# Mutating a minibinder against a putative hydrogenase expression/formation protein

Our starting design is a 90-residue minibinder, modelled with its second and third helices lying against a putative hydrogenase expression/formation protein from Magnetofaba australis.

Target: MMNIVVLGLGNLLLSDEGVGVRVVEALARRAPPLPDCVTLLDGGTAAMDLLDELCAADHLIVADAINAETPGELITLRDGELGAFFQTKISPHQVGFADVLAAMTLLDGAPQSIVVHGVAPLSLETGMALTPLIAGKVETLCQRIVKEINTLLIDARQAQAESV

Starting design: MKFKVPEDFKSDAAKAIEILQKIKDNPQLLKLFKLLIKKGKADLELDEDGNYTVYLKDNGKIYAYTFKAKNGKEFLKIFLSAYREYKKNQ

Computed backbone of the complex, before any changes:
């Protein structure tokens, strides 16, 4: 069975840097619920602790804060675009997603596809709450992730039909 | 560049784990290397001068990368950065 993992990244103690985790929390409370083949993971700042779960993913969808010129800008980065993402978009003060992906590759657990759905933060000050601007983007990020999941399910269904 | 084919390599998983257990500031380093060593994909040595050598088994070949690190956080950063560059050039 196909396994889709949705991973939320970020530090809840640094305001908008927690947005990826907030998106996963919102998806967990969603109605209608996500299909059983979707696993939601709160990676926080310690996604390396989740290597077993991440290596089981066929498809990985990441929610995160992404540095960009305009706060609130929504950004989607896929597979080959992730090189630039690793070099410029995530804070150097934590084990970054590039390191997690390298570890997954070392373990022969790299997923078939990776997409990052992110938003440019307004504030990285100490604080437990998203800014109103970024809080207002959480639902849109959830909708993008649900659309990503549905596309993967449609593609999988078509591939199975063509193998007959 | 940073990873080279070693002249001689003999795996010693118990010694590698002993070295890692002395690096206490980064439990993620120990977790990652325990998995790699159990899978037969990596090994680790520490010499008299404080140099770490990581051995990786990739595509039927063994590669080695030697570096210094003052703690586990720096170890993990240096190692994974070198591995990413190695894979980019594959």
């Amino acid at each position: 069975m196909m396994n889709i993992v949705v991973l939320g990244l970020g530090n809840l103690l640094l305001s908008d840097e927690g947005v990826g985790v907030r998106v996963v929390e919102a998806l967990a409370r969603r109605a209608p619920p996500l299909p059983d083949c979707v696993t939601l993971l709160d990676g926080g700042t310690a996604a390396m602790d989740l290597l077993d779960e991440l290596c089981a993913a066929d498809h990985l969808i990441v929610a995160d804060a992404i540095n960009a010129e305009t706060p609130g800008e929504l950004i989607t980065l896929r597979d080959g675009e992730l090189g630039a993402f690793f070099q410029t978009k995530i804070s150097p003060h934590q084990v970054g997603f590039a390191d997690v992906l390298a570890a997954m590759t070392l373990l022969d657990g790299a997923p078939q596809s990776i997409v990052v759905h992110g938003v440019a933060p307004l504030s990285l000050e100490t604080g437990m709450a998203l800014t109103p601007l970024i809080a207002g983007k959480v639902e849109t990020l959830c909708q993008r992730i649900v659309k990503e999941i549905n596309t993967l399910l449609i593609d999988a269904r078509q591939a199975q039909a063509e193998s007959v | 560049m940073k990873f080279k084919v070693p002249e001689d390599f003999k795996s010693d998983a118990a010694k590698a784990i002993e070295i890692l257990q002395k690096i206490k500031d980064n439990p993620q380093l120990l977790k990652l290397f325990k998995l790699l060593i159990k899978k037969g994909k990596a090994d680790l040595e520490l010499d008299e001068d404080g140099n770490y050598t990581v051995y990786l088994k990739d595509n039927g070949k063994i590669y080695a990368y030697t570096f210094k690190a003052k703690n586990g956080k720096e170890f993990l950063k240096i190692f994974l950065s070198a591995y990413r560059e190695y894979k980019k050039n594959q």

On binder helix 2, L32, L35, L36 and K39 gather around target L107, while Q28 meets target M48 and K31 hydrogen-bonds to the backbone of target D49. In the following loop, binder K41 pairs with target D108. On binder helix 3, F79 and Y83 touch target L106, L80 rests against target D99, and R84 forms a salt bridge with that same aspartate.

Every structure and binding outcome here is a computed prediction, with nothing measured.

## Y83F

If we make Y83F in the binder, do we lose affinity?

Result: No, predicted affinity is kept. Phenylalanine touches target A102, T105 and L106 just as tyrosine does, suggesting that the hydroxyl adds little at this helix 3 position. The starting design remains the running best.

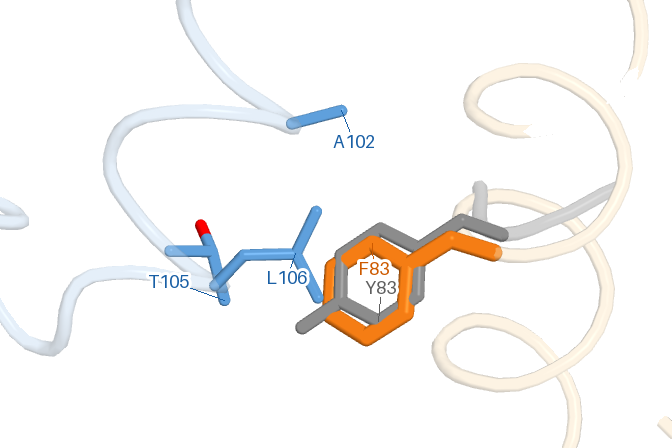
Y83F beside target A102, T105 and L106, with the old side chain gray, the new one orange and target residues blue. Here and below, any dashes link polar atoms that lie close in one sampled model; the discussion ignores those that don't recur across predictions.

## L80A

Does the L80A design bind the target more tightly than the running best does?

Result: No, it is predicted to bind far less tightly. Leucine reaches from helix 3 to target D99, and with alanine there is no reliable bound arrangement. A lone methyl group probably leaves too much space unfilled. We keep L80.

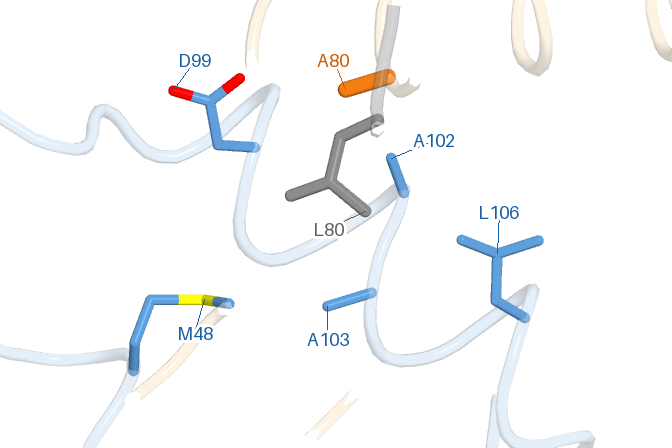
L80A with target M48, D99, A102, A103 and L106.

## Q28F/L36V/Y83L

Is Q28F/L36V/Y83L worth making in the binder?

Result: Probably not; binding is predicted to fall steeply. Beforehand, binder Q28 meets target M48, binder L36 meets target L106 and L107, and binder Y83 covers target A102, T105 and L106. Afterwards the binder cannot be placed with confidence. Smaller side chains may loosen the fit around target L106, or the new ring may crowd target M48, but we cannot blame any single mutation. None is kept.

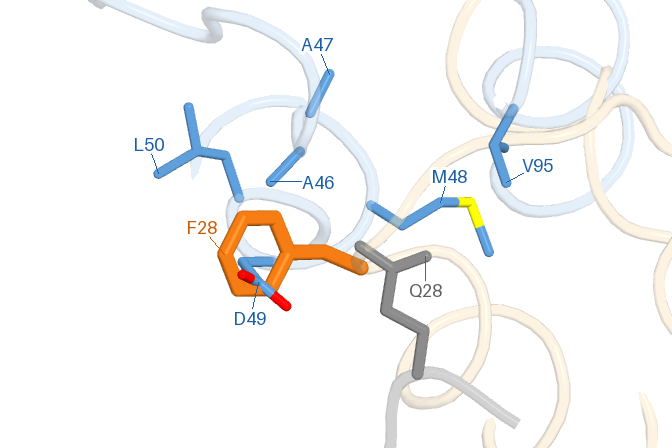
Q28F, laid onto the earlier design's pose, near target M48, D49 and V95.

## L35K

Does L35K weaken or strengthen binding to the target?

Result: It strengthens predicted binding. Leucine on helix 2 touches only target L107. Lysine keeps that contact and adds a salt bridge to target D52, so its hydrocarbon stem and charged tip seem to suit this border between nonpolar and acidic surface. Elsewhere, binder K41 gains a hydrogen bond to the backbone of target L106, and binder L80 reaches target A103. This design becomes the running best.

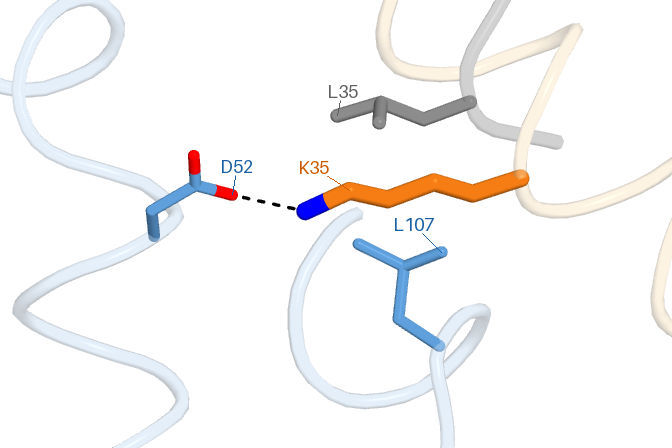
L35K beside target D52 and L107.

## L80Y

Would you classify L80Y as affinity-enhancing, affinity-reducing or neutral?

Result: Strongly affinity-reducing, by prediction. Leucine now fits against target D99 and A103, whereas tyrosine yields no convincing complex. Since alanine also fares badly, this position appears to need a nonpolar side chain of about leucine's size. L80 stays.

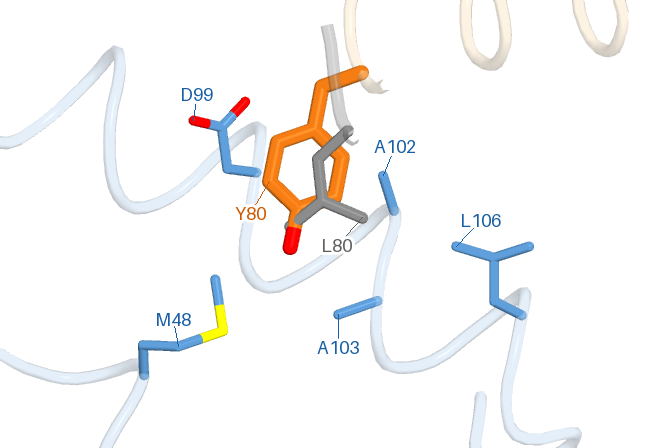
L80Y among target M48, D99, A102, A103 and L106.

## L32F/K77G/Y83R

What's the binding outcome of L32F/K77G/Y83R?

Result: A large predicted reduction. In the running best, L32 lies against target A103 and L107, K77 grazes target D99, and Y83 touches target L106. The new design has no dependable pose. Phenylalanine may be too bulky, glycine may destabilize helix 3, and arginine brings charge to a nonpolar contact, but these effects cannot be separated. We drop all three.

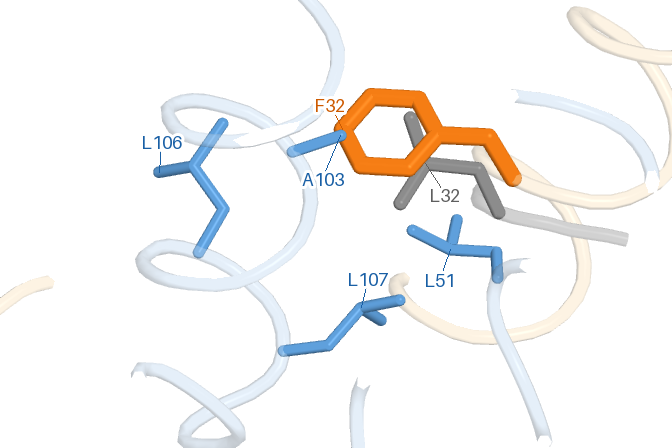
L32F with target L51, A103, L106 and L107.

## L32E

If we make L32E, do we lose affinity?

Result: Yes, predicted affinity falls sharply. Leucine on helix 2 nestles against target A103 and L107, and with glutamate no trustworthy binding mode emerges. The likely cost is burying a carboxylate against nonpolar side chains, with the acidic target D52 nearby. We keep L32.

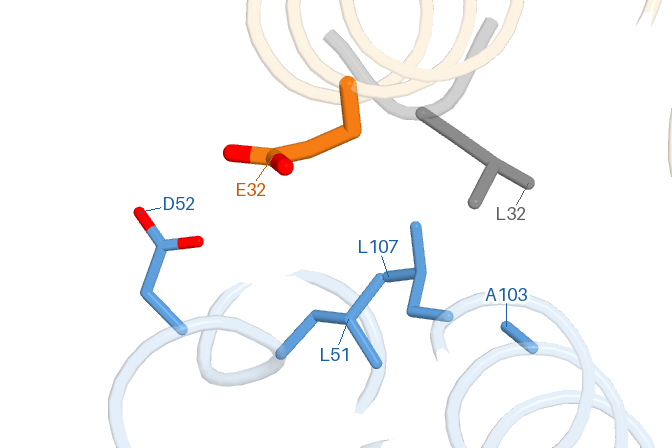
L32E, laid onto the earlier design's pose, with target L51, D52, A103 and L107.

## Q28N

Does the Q28N design bind more tightly than the running best?

Result: No, it is expected to bind about as tightly. Glutamine on helix 2 lies against target M48 and D49 and hydrogen-bonds to the latter. The shorter asparagine gives up some contact with that aspartate but keeps the hydrogen bond and the methionine contact, which may be why little changes. The running best stands.

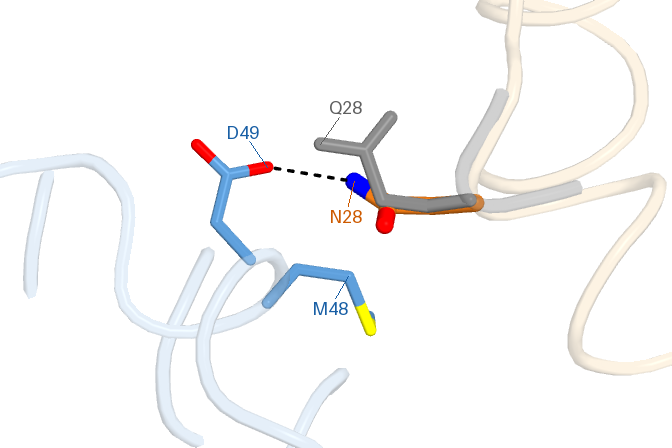
Q28N beside target M48 and D49.

## Q28P

Suppose we are considering Q28P. Is it worth it?

Result: Probably, yes. A gain in binding is predicted. Proline loses the hydrogen bond to target D49 and only brushes that residue and target M48, so its own contacts do not explain the gain. Over on helix 3, however, binder K77 now lies against target P92 and V95 and hydrogen-bonds to the backbone of target Q94. Proline's rigid ring may shift how the binder sits, bringing that target loop within reach. We carry Q28P forward with L35K.

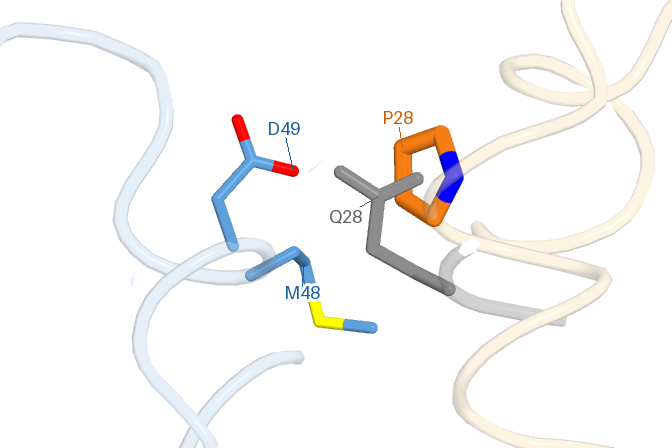
Q28P beside target M48 and D49.

## K41N

Does K41N weaken or strengthen binding?

Result: It greatly weakens modelled binding. This loop lysine forms a salt bridge with target D108 and a hydrogen bond to the backbone of target L106. Asparagine, shorter and uncharged, makes no lasting contact. Binder K77 also loses its hold on target P92, Q94 and V95, suggesting that K41 helps position more than its own loop. K41 stays.

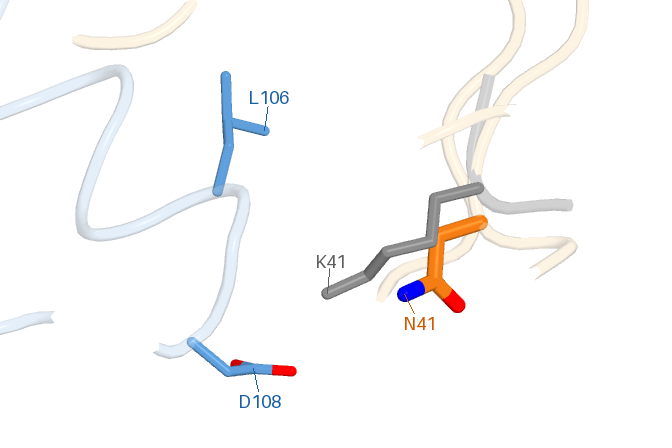
K41N with target L106 and D108.

## P6V/K73Q/A82G

Is P6V/K73Q/A82G affinity-enhancing, affinity-reducing or neutral?

Result: Affinity-enhancing, as computed. Binder positions 6, in a loop, and 82, in helix 3, have no stable target contact before or after. Also on helix 3, K73 skims target V95, and its replacement glutamine skims target H93 as well. Binder L56, meanwhile, loses contact with target L106. These small shifts do not explain the improvement, and no one mutation can take the credit. All three join the running best.

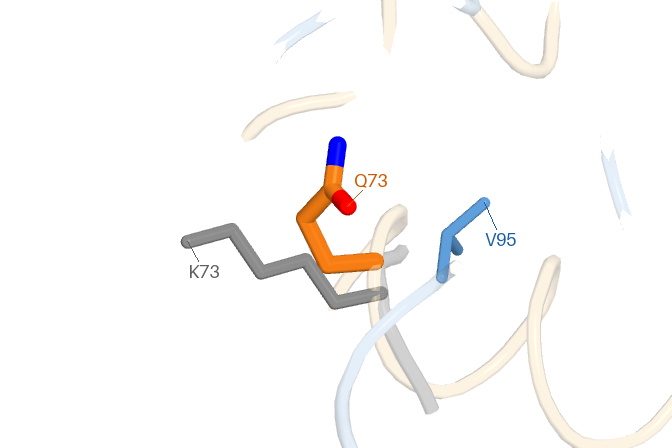
K73Q near target V95.

## I62T

What happens to binding with I62T?

Result: No meaningful shift is predicted. Neither isoleucine nor the smaller, more polar threonine engages the target from this spot on strand 3, which probably accounts for the tolerance. The mutation is not kept.

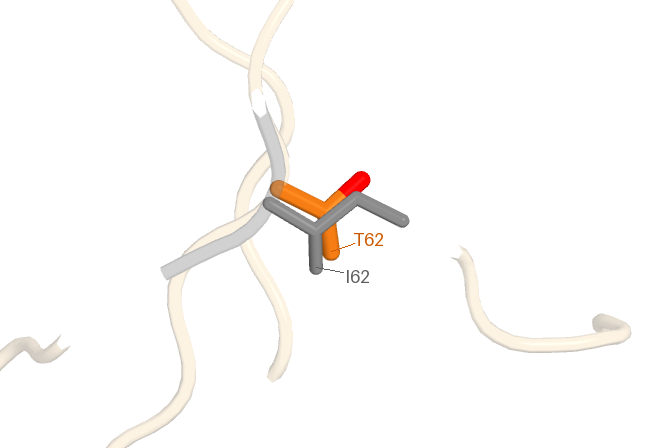
I62T, with no target residue close enough to be drawn.

## A13S

Do we lose affinity if we make A13S?

Result: No, computed affinity holds. This helix 1 position stays off the interface with or without the added hydroxyl. Binder L56 regains its contact with target L106, to no evident benefit. The running best is unchanged.

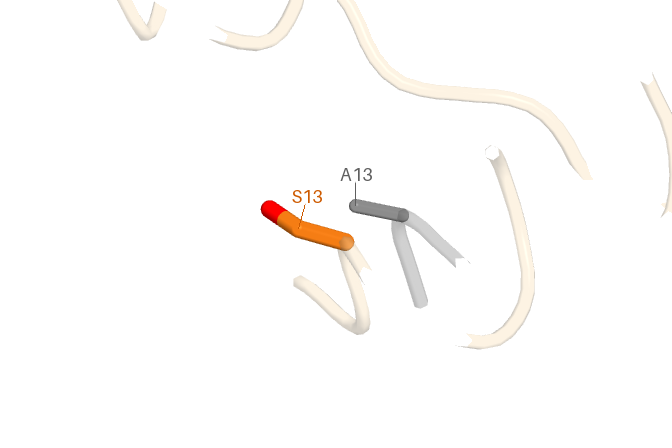
A13S, with no target residue near enough to show.

## K31R/K77R/Y83W

Does K31R/K77R/Y83W bind more tightly than the running best?

Result: No, less tightly, according to the prediction. At binder position 31 on helix 2, arginine moves the salt bridge from target D52 to D49. Tryptophan at binder position 83 keeps the contacts with target A102 and L106 and adds hydrogen bonds to target T105 and the A102 backbone.

Binder K77 runs along target P92 through V95, bonding to the Q94 backbone and pairing with target D99, whereas arginine merely grazes that aspartate. Binder R84 also loses target A98, though binder L56 regains target L106. Letting go of the target loop plausibly outweighs the new bonds, but no design tests K77R alone. We keep none of these.

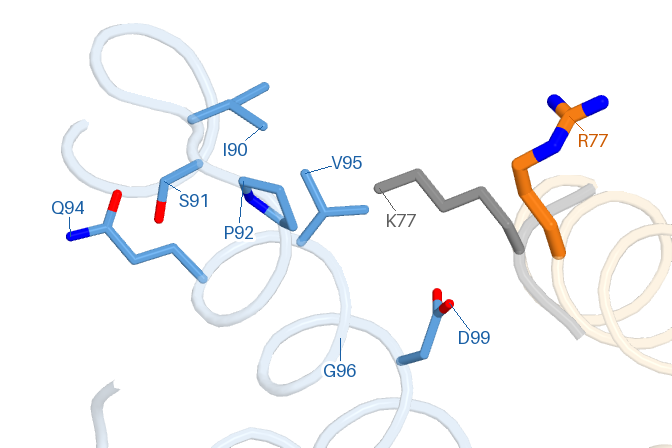
K77R near target P92, Q94, V95 and D99.

## L44V

Would L44V be worth making?

Result: Not for binding; no real change is expected. Neither side chain makes a consistent target contact from strand 1. Binder K77 loses touch with target H93, apparently a dispensable part of its grip on the loop. The running best stays.

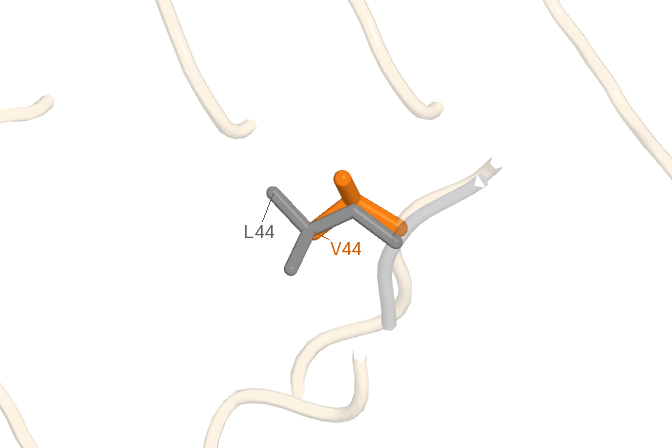
L44V, with no target residue close enough to appear.

## K41E

Does K41E weaken or strengthen binding to the target?

Result: It weakens predicted binding. The lysine's salt bridge to target D108 and hydrogen bond to the target L106 backbone both disappear, and glutamate puts a negative charge beside that aspartate. Together with K41N, this suggests that the loop needs lysine's reach and positive charge. The local contacts do not tell us why glutamate costs less than neutral asparagine. We keep K41.

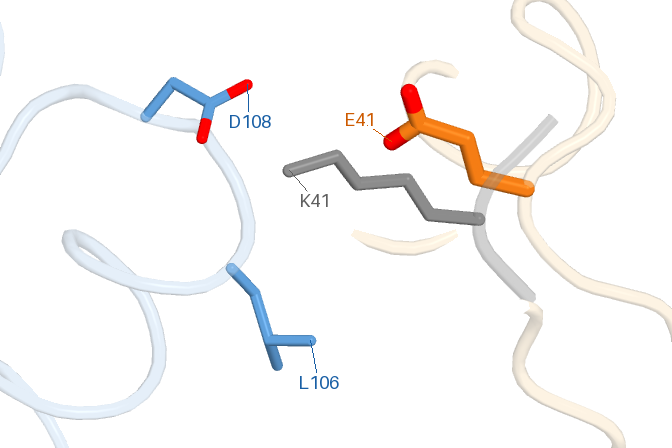
K41E with target L106 and D108.

## The final design and what the target wants

The best design overall is P6V/Q28P/L35K/K73Q/A82G, predicted to bind far better than the start, with a confidently modelled interface.

Final design: MKFKVVEDFKSDAAKAIEILQKIKDNPPLLKLFKKLIKKGKADLELDEDGNYTVYLKDNGKIYAYTFKAKNGQEFLKIFLSGYREYKKNQ

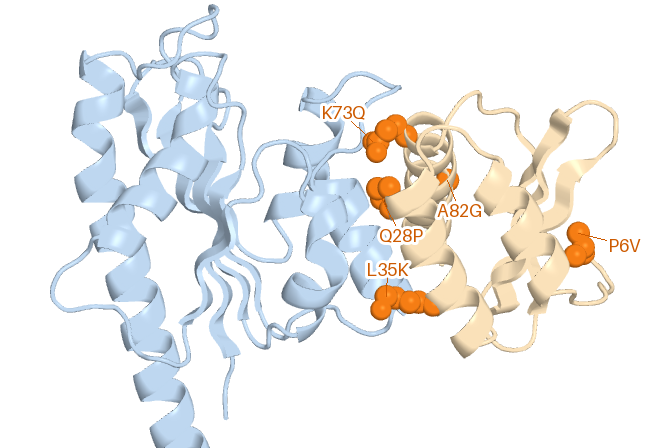
The whole final complex, with the target pale blue, the binder pale orange and the side chains that differ from the start as orange spheres.

The predictions favor a nonpolar center over target A102, A103, L106 and L107, supplied by binder L32, L36, F79, L80 and Y83. Leucine is the best of the residues tried at 32 and 80, while tyrosine and phenylalanine serve about equally at 83.

Around that center, they favor long, positive side chains facing the target's aspartates: binder K31 and K35 at target D52, binder K41 at target D108, and binder K77 and R84 at target D99. Binder K77 also holds the target loop from P92 to V95, a contact that emerges with proline at binder position 28.

For predicted affinity, avoid an acid at binder position 32, a much smaller or larger residue at 80, and loss of the lysine at 41. Be wary, too, of judging by hydrogen bonds alone: a design can give one up locally and improve, or add some and still lose predicted binding.